Designing a minibinder against adenylate cyclase from Gammaproteobacteria

Target sequence: MYLYIETLKQRLDAINQLRVDRALAAMGPAFQQVYSLLPTLLHYHHPLMPGYLDGNVPKGICLFTPDETQQHYLNELELYRGMPPQESPKGELPITGVYSMGSTSSVGQSCSSDLDIWVCHQSWLDNEERQLLQRKCSLLESWAASLGVEVSFFLIDENRFRHNESGSLGGEDCGSTQHILLLDEFYRTAVRLAGKRILWNMVPCEEEEHYDDYVMSLYAQAY

Starting binder: SEFFEKDIKSMKGYPDVNLEILKSPEGKRLIELARKLAKEQGIPESEFPEFLRQLYNLFYNEN

Modelled complex:
């Protein structure tokens, strides 16, 4: 109904895409493969895909359909090559968003990992389901390591994500203080790989007057 | 604040809006943003509930 809401959606998507494109442009082939494919490997759960384990492992990302590049990487996997397209998971999907942080910027030099991936999940996941998802993430870390890419996953409960508690995002779920980020830094630097938009990624008020110019400068690479 | 509680109550008629999300700290930020944007865009008070609903759906329900 309101054209401004649609304009805002387009601006948020455009800025996020530019961040993804810049991250990819700074990566070598193995990094690009891992970075692009990780959301797809969380979206599906298949014996011939990395991350497979037995059990009722949570699968499926809200608002996500793998694109042509992600399908290309999936079909290049040695064990999965030649398989027909997978049917998207149905029903209530357990993963609400997948985000990249820190190490996708050119300043991620101090981290012990190359890619820090935050996986936000529905609060209705019970302890067993959450443990299975954590185990899948560990298997995906091992797969990425076999390609020379060091990935660290951080599982975040959707309700804790929404509470926006200072200094609590991610660290409790991962058990590592190295990955505790200031919420302000997370919200300014996070890149959405799949799932729901981050409310806190709104353009600062001082940039709203010049929003179209700001977005165009990011596209044009002339800024 | 009085705007926050009033705005949450105005959303009770929308089945696609989760009131628990609006009561959260993130919901407070969303309502503050919606009020700022509605003022800047000249959205009348009578239209604010529908404007807030559409902004909510951008982040939580997207179609």
């Amino acid at each position: 109904m309101y054209l401004y809401i649609e304009t805002l959606k387009q601006r948020l998507d455009a800025i996020n895409q530019l961040r993804v494109d810049r991250a990819l442009a700074a990566m070598g082939p193995a990094f690009q493969q891992v970075y692009s494919l990780l959301p797809t490997l969380l979206h599906y759960h298949h014996p011939l895909m990395p991350g497979y384990l037995d059990g009722n492992v949570p699968k499926g990302i809200c608002l996500f359909t793998p694109d042509e590049t992600q399908q290309h990487y999936l079909n290049e996997l040695e064990l999965y090559r030649g398989m027909p397209p997978q049917e998207s998971p149905k029903g209530e999907l357990p993963i609400t968003g997948v985000y990249s942080m820190g190490s996708t910027s050119s300043v991620g030099q101090s981290c012990s990992s190359d890619l820090d991936i935050w996986v936000c999940h529905q609060s209705w996941l019970d302890n067993e389901e959450r443990q299975l998802l954590q185990r899948k993430c560990s298997l995906l870390e091992s797969w990425a390591a076999s390609l020379g890419v060091e990935v660290s996953f951080f599982l975040i409960d959707e309700n804790r994500f929404r509470h926006n508690e200072s200094g609590s995002l991610g660290g409790e779920d991962c058990g590592s203080t190295q990955h505790i980020l200031l919420l302000d830094e997370f919200y300014r630097t996070a890149v959405r790989l799949a799932g729901k938009r981050i409310l806190w990624n709104m353009v600062p008020c001082e940039e709203e007057e010049h929003y179209d110019d700001y977005v165009m400068s990011l596209y044009a690479q002339a800024y | 604040s009085e705007f926050f509680e009033k705005d949450i109550k105005s959303m009770k008629g929308y089945p696609d809006v989760n009131l628990e999300i609006l009561k959260s700290p993130e919901g407070k930020r969303l309502i503050e943003l919606a009020r700022k944007l509605a003022k800047e865009q000249g959205i009348p008070e009578s239209e604010f509930p529908e404007f807030l609903r559409q902004l909510y759906n951008l982040f939580y329900n997207e179609n």

All structures and binding effects here are model predictions, and experiments might show something different.

What does I21E+L33D do to the starting binder? Ile21, in helix 2, rests against the target's Arg162, and Leu33, in helix 3, against its Met202. Predicted affinity decreases, and no reliable binding position emerges. Placing charges where hydrophobic side chains meet the target is probably costly.

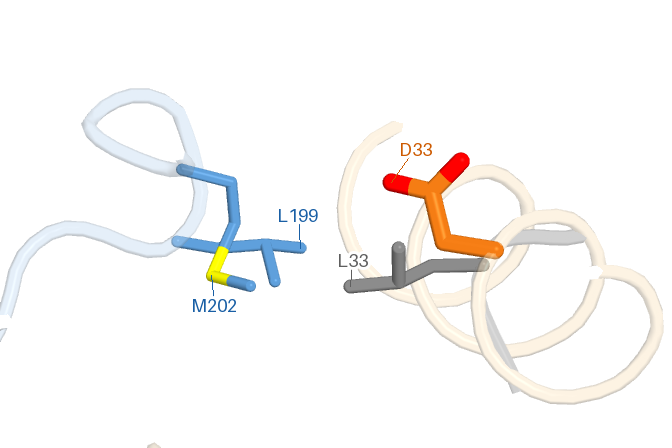
L33D near the target's Leu199 and Met202, with the old side chain gray, the new one orange and target residues blue. These views use one predicted model apiece and draw its polar contacts as dashes; a bond that most other predictions lack is treated as absent in the text.

How does R29A+L30T+Q54S+E62K fare? In helix 3, Arg29 and Leu30 contact the target's Trp200 and Leu199, respectively. Gln54, in helix 4, hydrogen-bonds to the target's Tyr2 backbone, while loop residue Glu62 grazes its Lys9 and Arg197. The variant underperforms in silico, with its placement uncertain. Shorter side chains may sacrifice packing, and Lys62 could repel those basic residues.

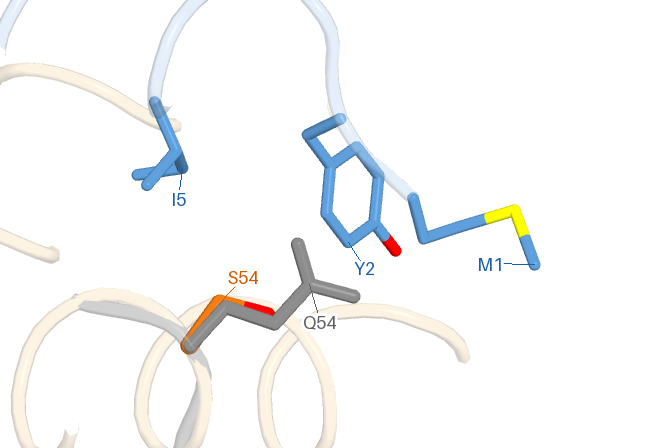
Q54S near the target's Met1, Tyr2 and Ile5.

What about Q54E+E62D, at those same sites by the target's Tyr2 and its basic pair? Predicted affinity rises, making this the incumbent, the best design so far. Glu54 hydrogen-bonds to the backbone of both Met1 and Tyr2. Asp62 forms salt bridges with Lys9 and Arg197, and the binder's Phe59 and Asn63 gain hydrogen bonds nearby. The shorter acid seems to fit better, though either mutation could drive the gain.

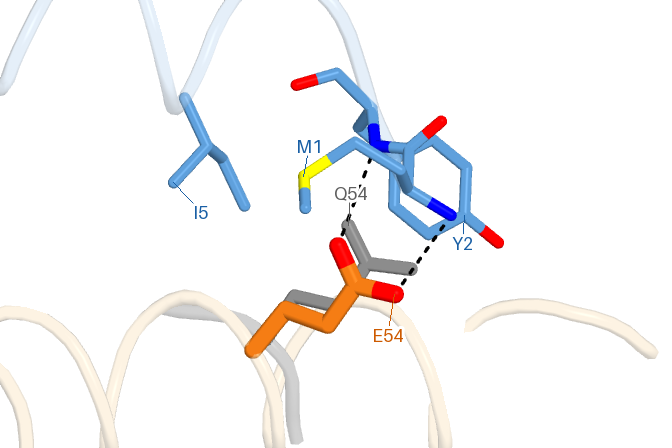
Q54E beside the target's Met1, Tyr2 and Ile5.

How does S24N+I43V+E50D+F51L compare? Loop residue Ser24 touches the target's Arg162 and His163. Ile43, also in a loop, and Phe51, in helix 4, lie against its Tyr2, which Glu50 only brushes. The combination is computed to be unfavorable. Asn24 keeps its partners, but positions 43, 50 and 51 leave Tyr2, and the binder's Glu47 and Glu54 lose their hydrogen bonds to it. Smaller side chains probably support this tyrosine less well.

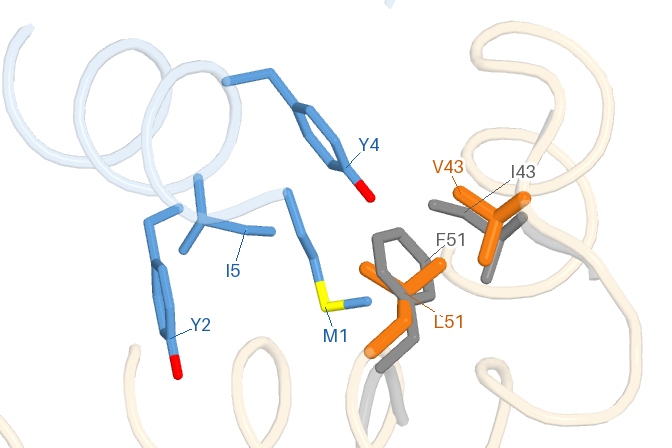
F51L and I43V with the target's Tyr2, Tyr4 and Ile5.

What happens with E26A+Q41L in helix 3? Glu26 forms a salt bridge with the target's Arg162, and Gln41 leans on its Tyr4. Predicted affinity falls sharply, and no dependable complex is found. Alanine cannot make the salt bridge, a likely cost, although Leu41 may contribute.

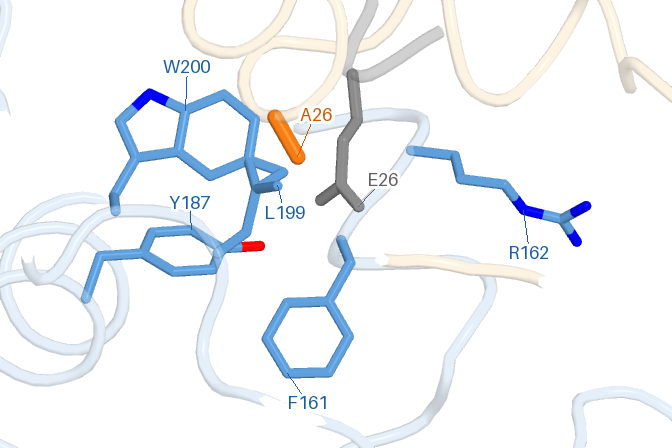
E26A near the target's Arg162, Leu199 and Trp200.

Where does S24M+L55Q+F59Y+D62S lead? Ser24 adjoins the target's Arg162, and Asp62 pairs with its Lys9 and Arg197. In helix 4, Leu55 touches the target's Ile5, while Phe59 nestles among its Leu12, Ile198, Leu199 and Met202. This variant comes out far behind in the prediction and lacks a trustworthy placement. Adding polar groups to hydrophobic contacts and removing the acid are both plausible causes.

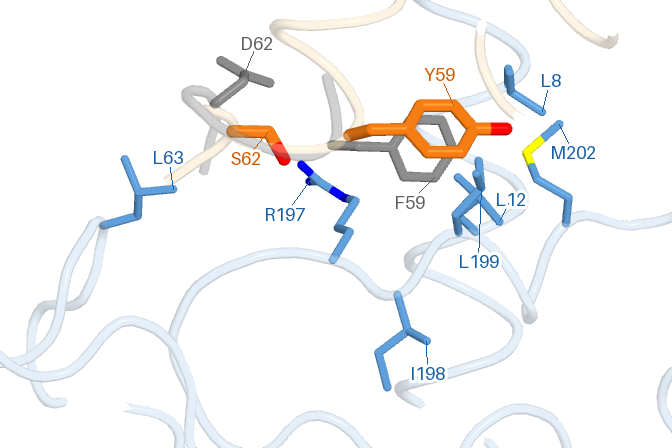
F59Y and D62S near the target's Leu12, Arg197, Ile198 and Met202.

What does P25N do alone? Pro25, early in helix 3, sits against the target's His163. Predicted affinity increases, and this becomes the incumbent. Asn25 hydrogen-bonds to the His163 backbone, the binder's Glu26 gains a backbone hydrogen bond with Arg162, and its Tyr60 reaches the target's Lys196. Unlike proline, asparagine can donate hydrogen bonds, which likely helps secure this end of the helix.

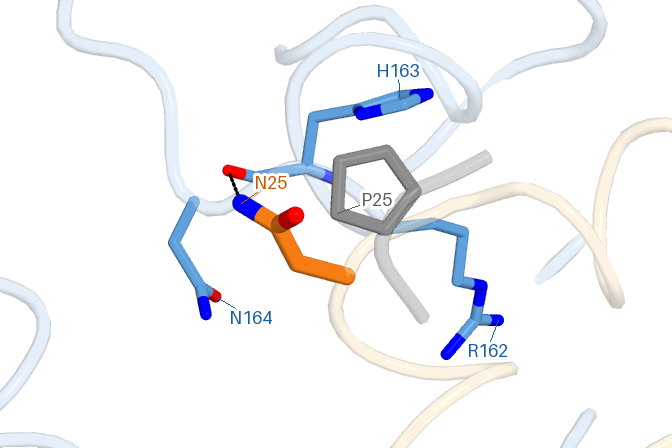
P25N beside the target's Arg162, His163 and Asn164.

What is the effect of E26K+D62L? Glu26 pairs with the target's Arg162, and Asp62 with its Lys9 and Arg197. The change is computed to be strongly unfavorable, leaving the binding position unresolved. Neither replacement can keep those salt bridges, and Lys26 may also repel Arg162.

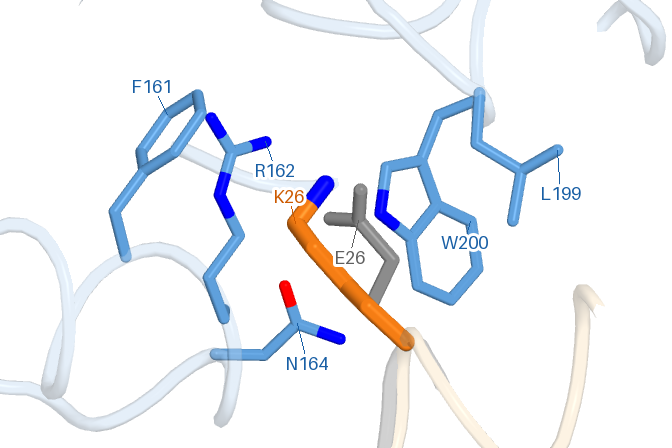
E26K near the target's Arg162, Leu199 and Trp200.

How does E20D+N25P+E26D+E54Q perform? Glu20, in helix 2, has no lasting partner, while Asn25, Glu26 and Glu54 bond to the target's His163, Arg162 and first two residues, respectively. Predicted affinity drops steeply, with no convincing placement. Two previously adopted mutations are undone, and Asp26 may be too short to stand in for glutamate.

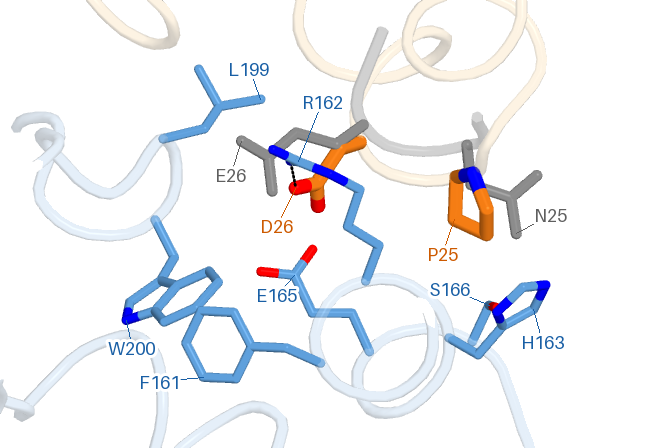
E26D and N25P near the target's Arg162, His163 and Trp200.

Does L33I+L58I matter? Leu33 touches the target's Met202, and Leu58, in helix 4, its Ile5, Leu8, Lys9 and Arg197. Predicted affinity is essentially unchanged, so the incumbent stays. Ile33 adds the target's Leu199, whereas Ile58 loses packing with Leu8 and Arg197, and the binder's Asp62 loses its Arg197 salt bridge. Gains and losses may cancel.

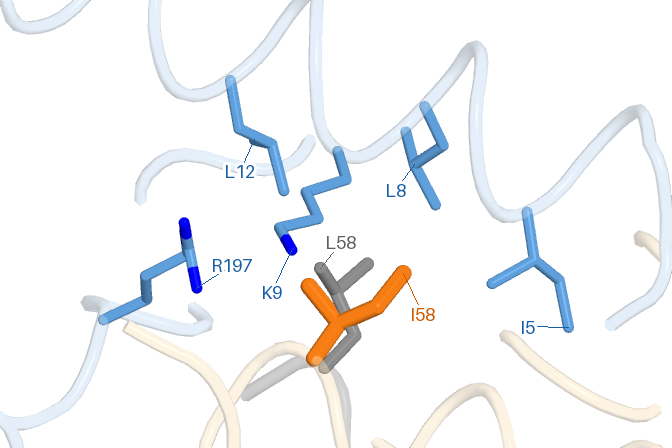
L58I among the target's Ile5, Leu8, Lys9 and Arg197.

What follows from L33D+E54K? Leu33 covers the target's Met202, and Glu54 bonds to its Met1 and Tyr2 backbone. The variant underperforms badly in silico. The binder shifts, Asp33 hardly reaches Met202, Lys54 finds no stable partner, and other contacts with the target's Tyr2 and Ile5 disappear. Aspartate probably suits methionine poorly, and lysine's side chain cannot accept hydrogen bonds as glutamate's does.

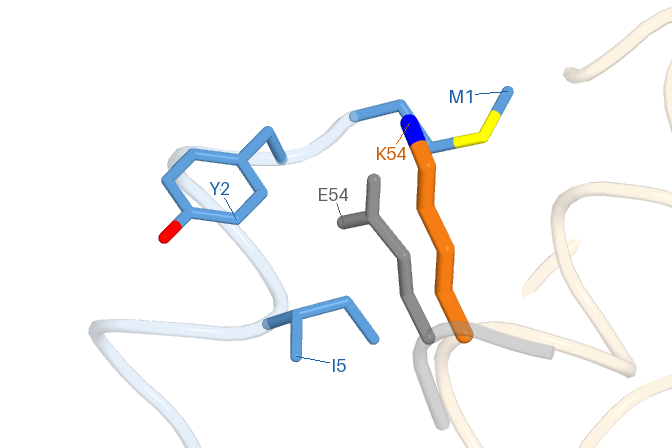
E54K near the target's Met1, Tyr2 and Ile5.

How does the binder respond to S24T+R29E+E54N+D62G? Ser24 and Arg29 contact the target's Arg162 and Trp200, respectively, while Glu54 and Asp62 hold its first residues and basic pair. Predicted affinity decreases greatly, and the model cannot place the binder reliably. Losing both acids could explain this, but no mutation is tested separately.

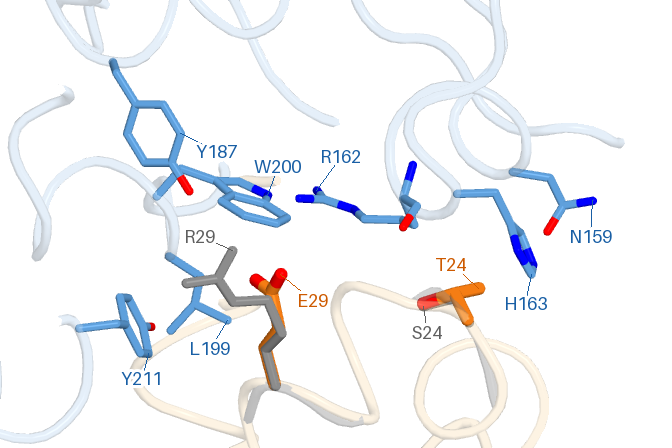
R29E and S24T near the target's Arg162, His163 and Trp200.

What comes of Q41L+F51L? Gln41 meets the target's Tyr4, and Phe51 its Tyr2 and Ile5. The pair comes out well behind in the prediction. Leu41 makes no lasting contact, Leu51 moves to the target's Met1, and the binder's Glu47 again loses its Tyr2 hydrogen bond. Both variants carrying F51L lose that bond, suggesting that the aromatic ring organizes this patch.

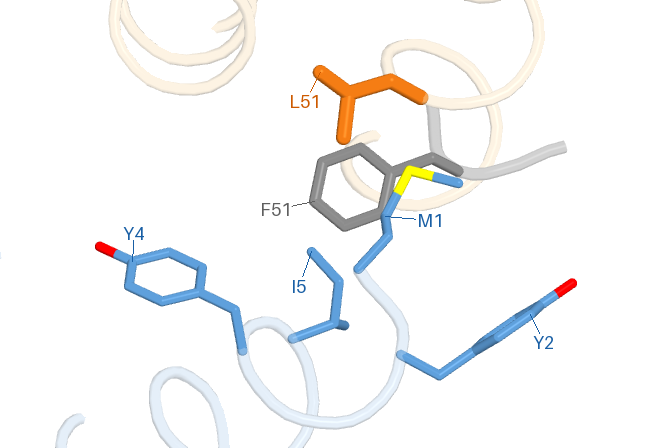
F51L with the target's Met1, Tyr2, Tyr4 and Ile5.

What results from N25D+L37P+I43E+E50K? Asn25 bonds to the target's His163, Leu37 in helix 3 touches its Tyr4, Ile43 lies against its Tyr2, and Glu50 grazes that same ring. Predicted affinity falls a long way, with no credible complex. Proline may disrupt helix 3, while the new acids remove a side-chain hydrogen-bond donor and a hydrophobic contact.

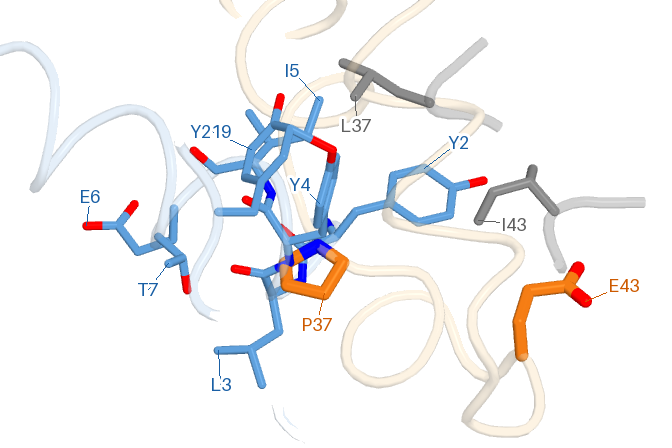
L37P and I43E near the target's Tyr2, Tyr4 and Ile5.

And E20V+R29I+E32I+E50K? Glu20 and helix 3's Glu32 lack steady partners, Arg29 rests on the target's Trp200, and Glu50 skims its Tyr2. This variant outperforms the incumbent in silico and replaces it. Ile29 contacts the target's Leu199, Trp200, Leu218 and Tyr219, and Ile32 its Leu218 and Ala222. Lys50 settles against Tyr2, while Val20 only brushes the target's Asn159. The broader hydrophobic contact is the likeliest reason, though the mutations' shares are unknown.

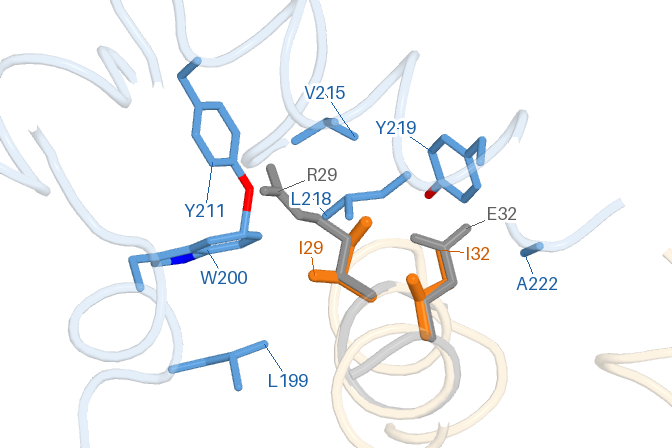
R29I and E32I against the target's Trp200, Leu218, Tyr219 and Ala222.

What does E26D+E54Q do? Glu26 still pairs with the target's Arg162, and Glu54 bonds to its Tyr2 backbone. The combination is computed to be highly unfavorable, with the binding position in doubt. Since the starting binder accommodates Gln54, suspicion falls mainly on the shorter reach of Asp26.

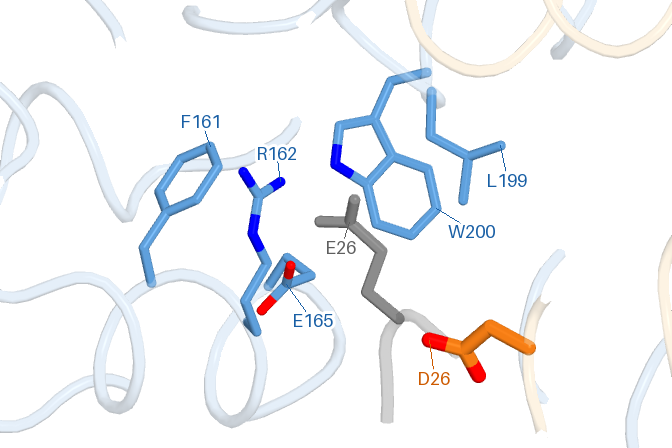
E26D near the target's Arg162, Leu199 and Trp200.

The best design combines Q54E+E62D, P25N and E20V+R29I+E32I+E50K. It comes out far ahead of the start in the prediction, with a confidently modelled interface.

Final binder: SEFFEKDIKSMKGYPDVNLVILKSNEGKILIILARKLAKEQGIPESEFPKFLRELYNLFYNDN

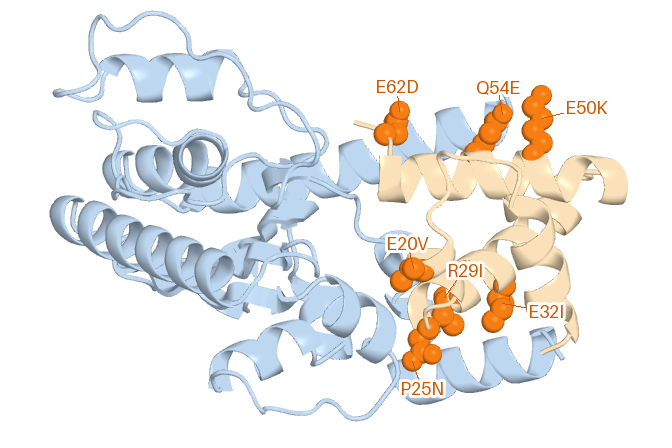
The final complex, with the target pale blue, the binder pale orange and side chains that differ from the start as orange spheres.

What does this target want from a binder? The predictions favor acids facing its basic residues: Glu26 at Arg162, and Asp62 at Lys9 and Arg197. They also favor Asn25 and Glu54 for hydrogen bonds to the target's backbone. Hydrophobic binder residues carry much of the rest: Ile29 and Ile32 by the target's Leu218, Leu30, Leu33 and Phe59 around its Leu199 and Met202, and Ile43 and Phe51 at its Tyr2. Isoleucines at 33 and 58 appear tolerated together.

The predictions argue against replacing Glu26, even with aspartate, removing the acid at 54 or 62, putting a charge at 33, shrinking Phe51 or inserting proline into helix 3. Only P25N is tested alone, so the other preferences are inferred from combinations.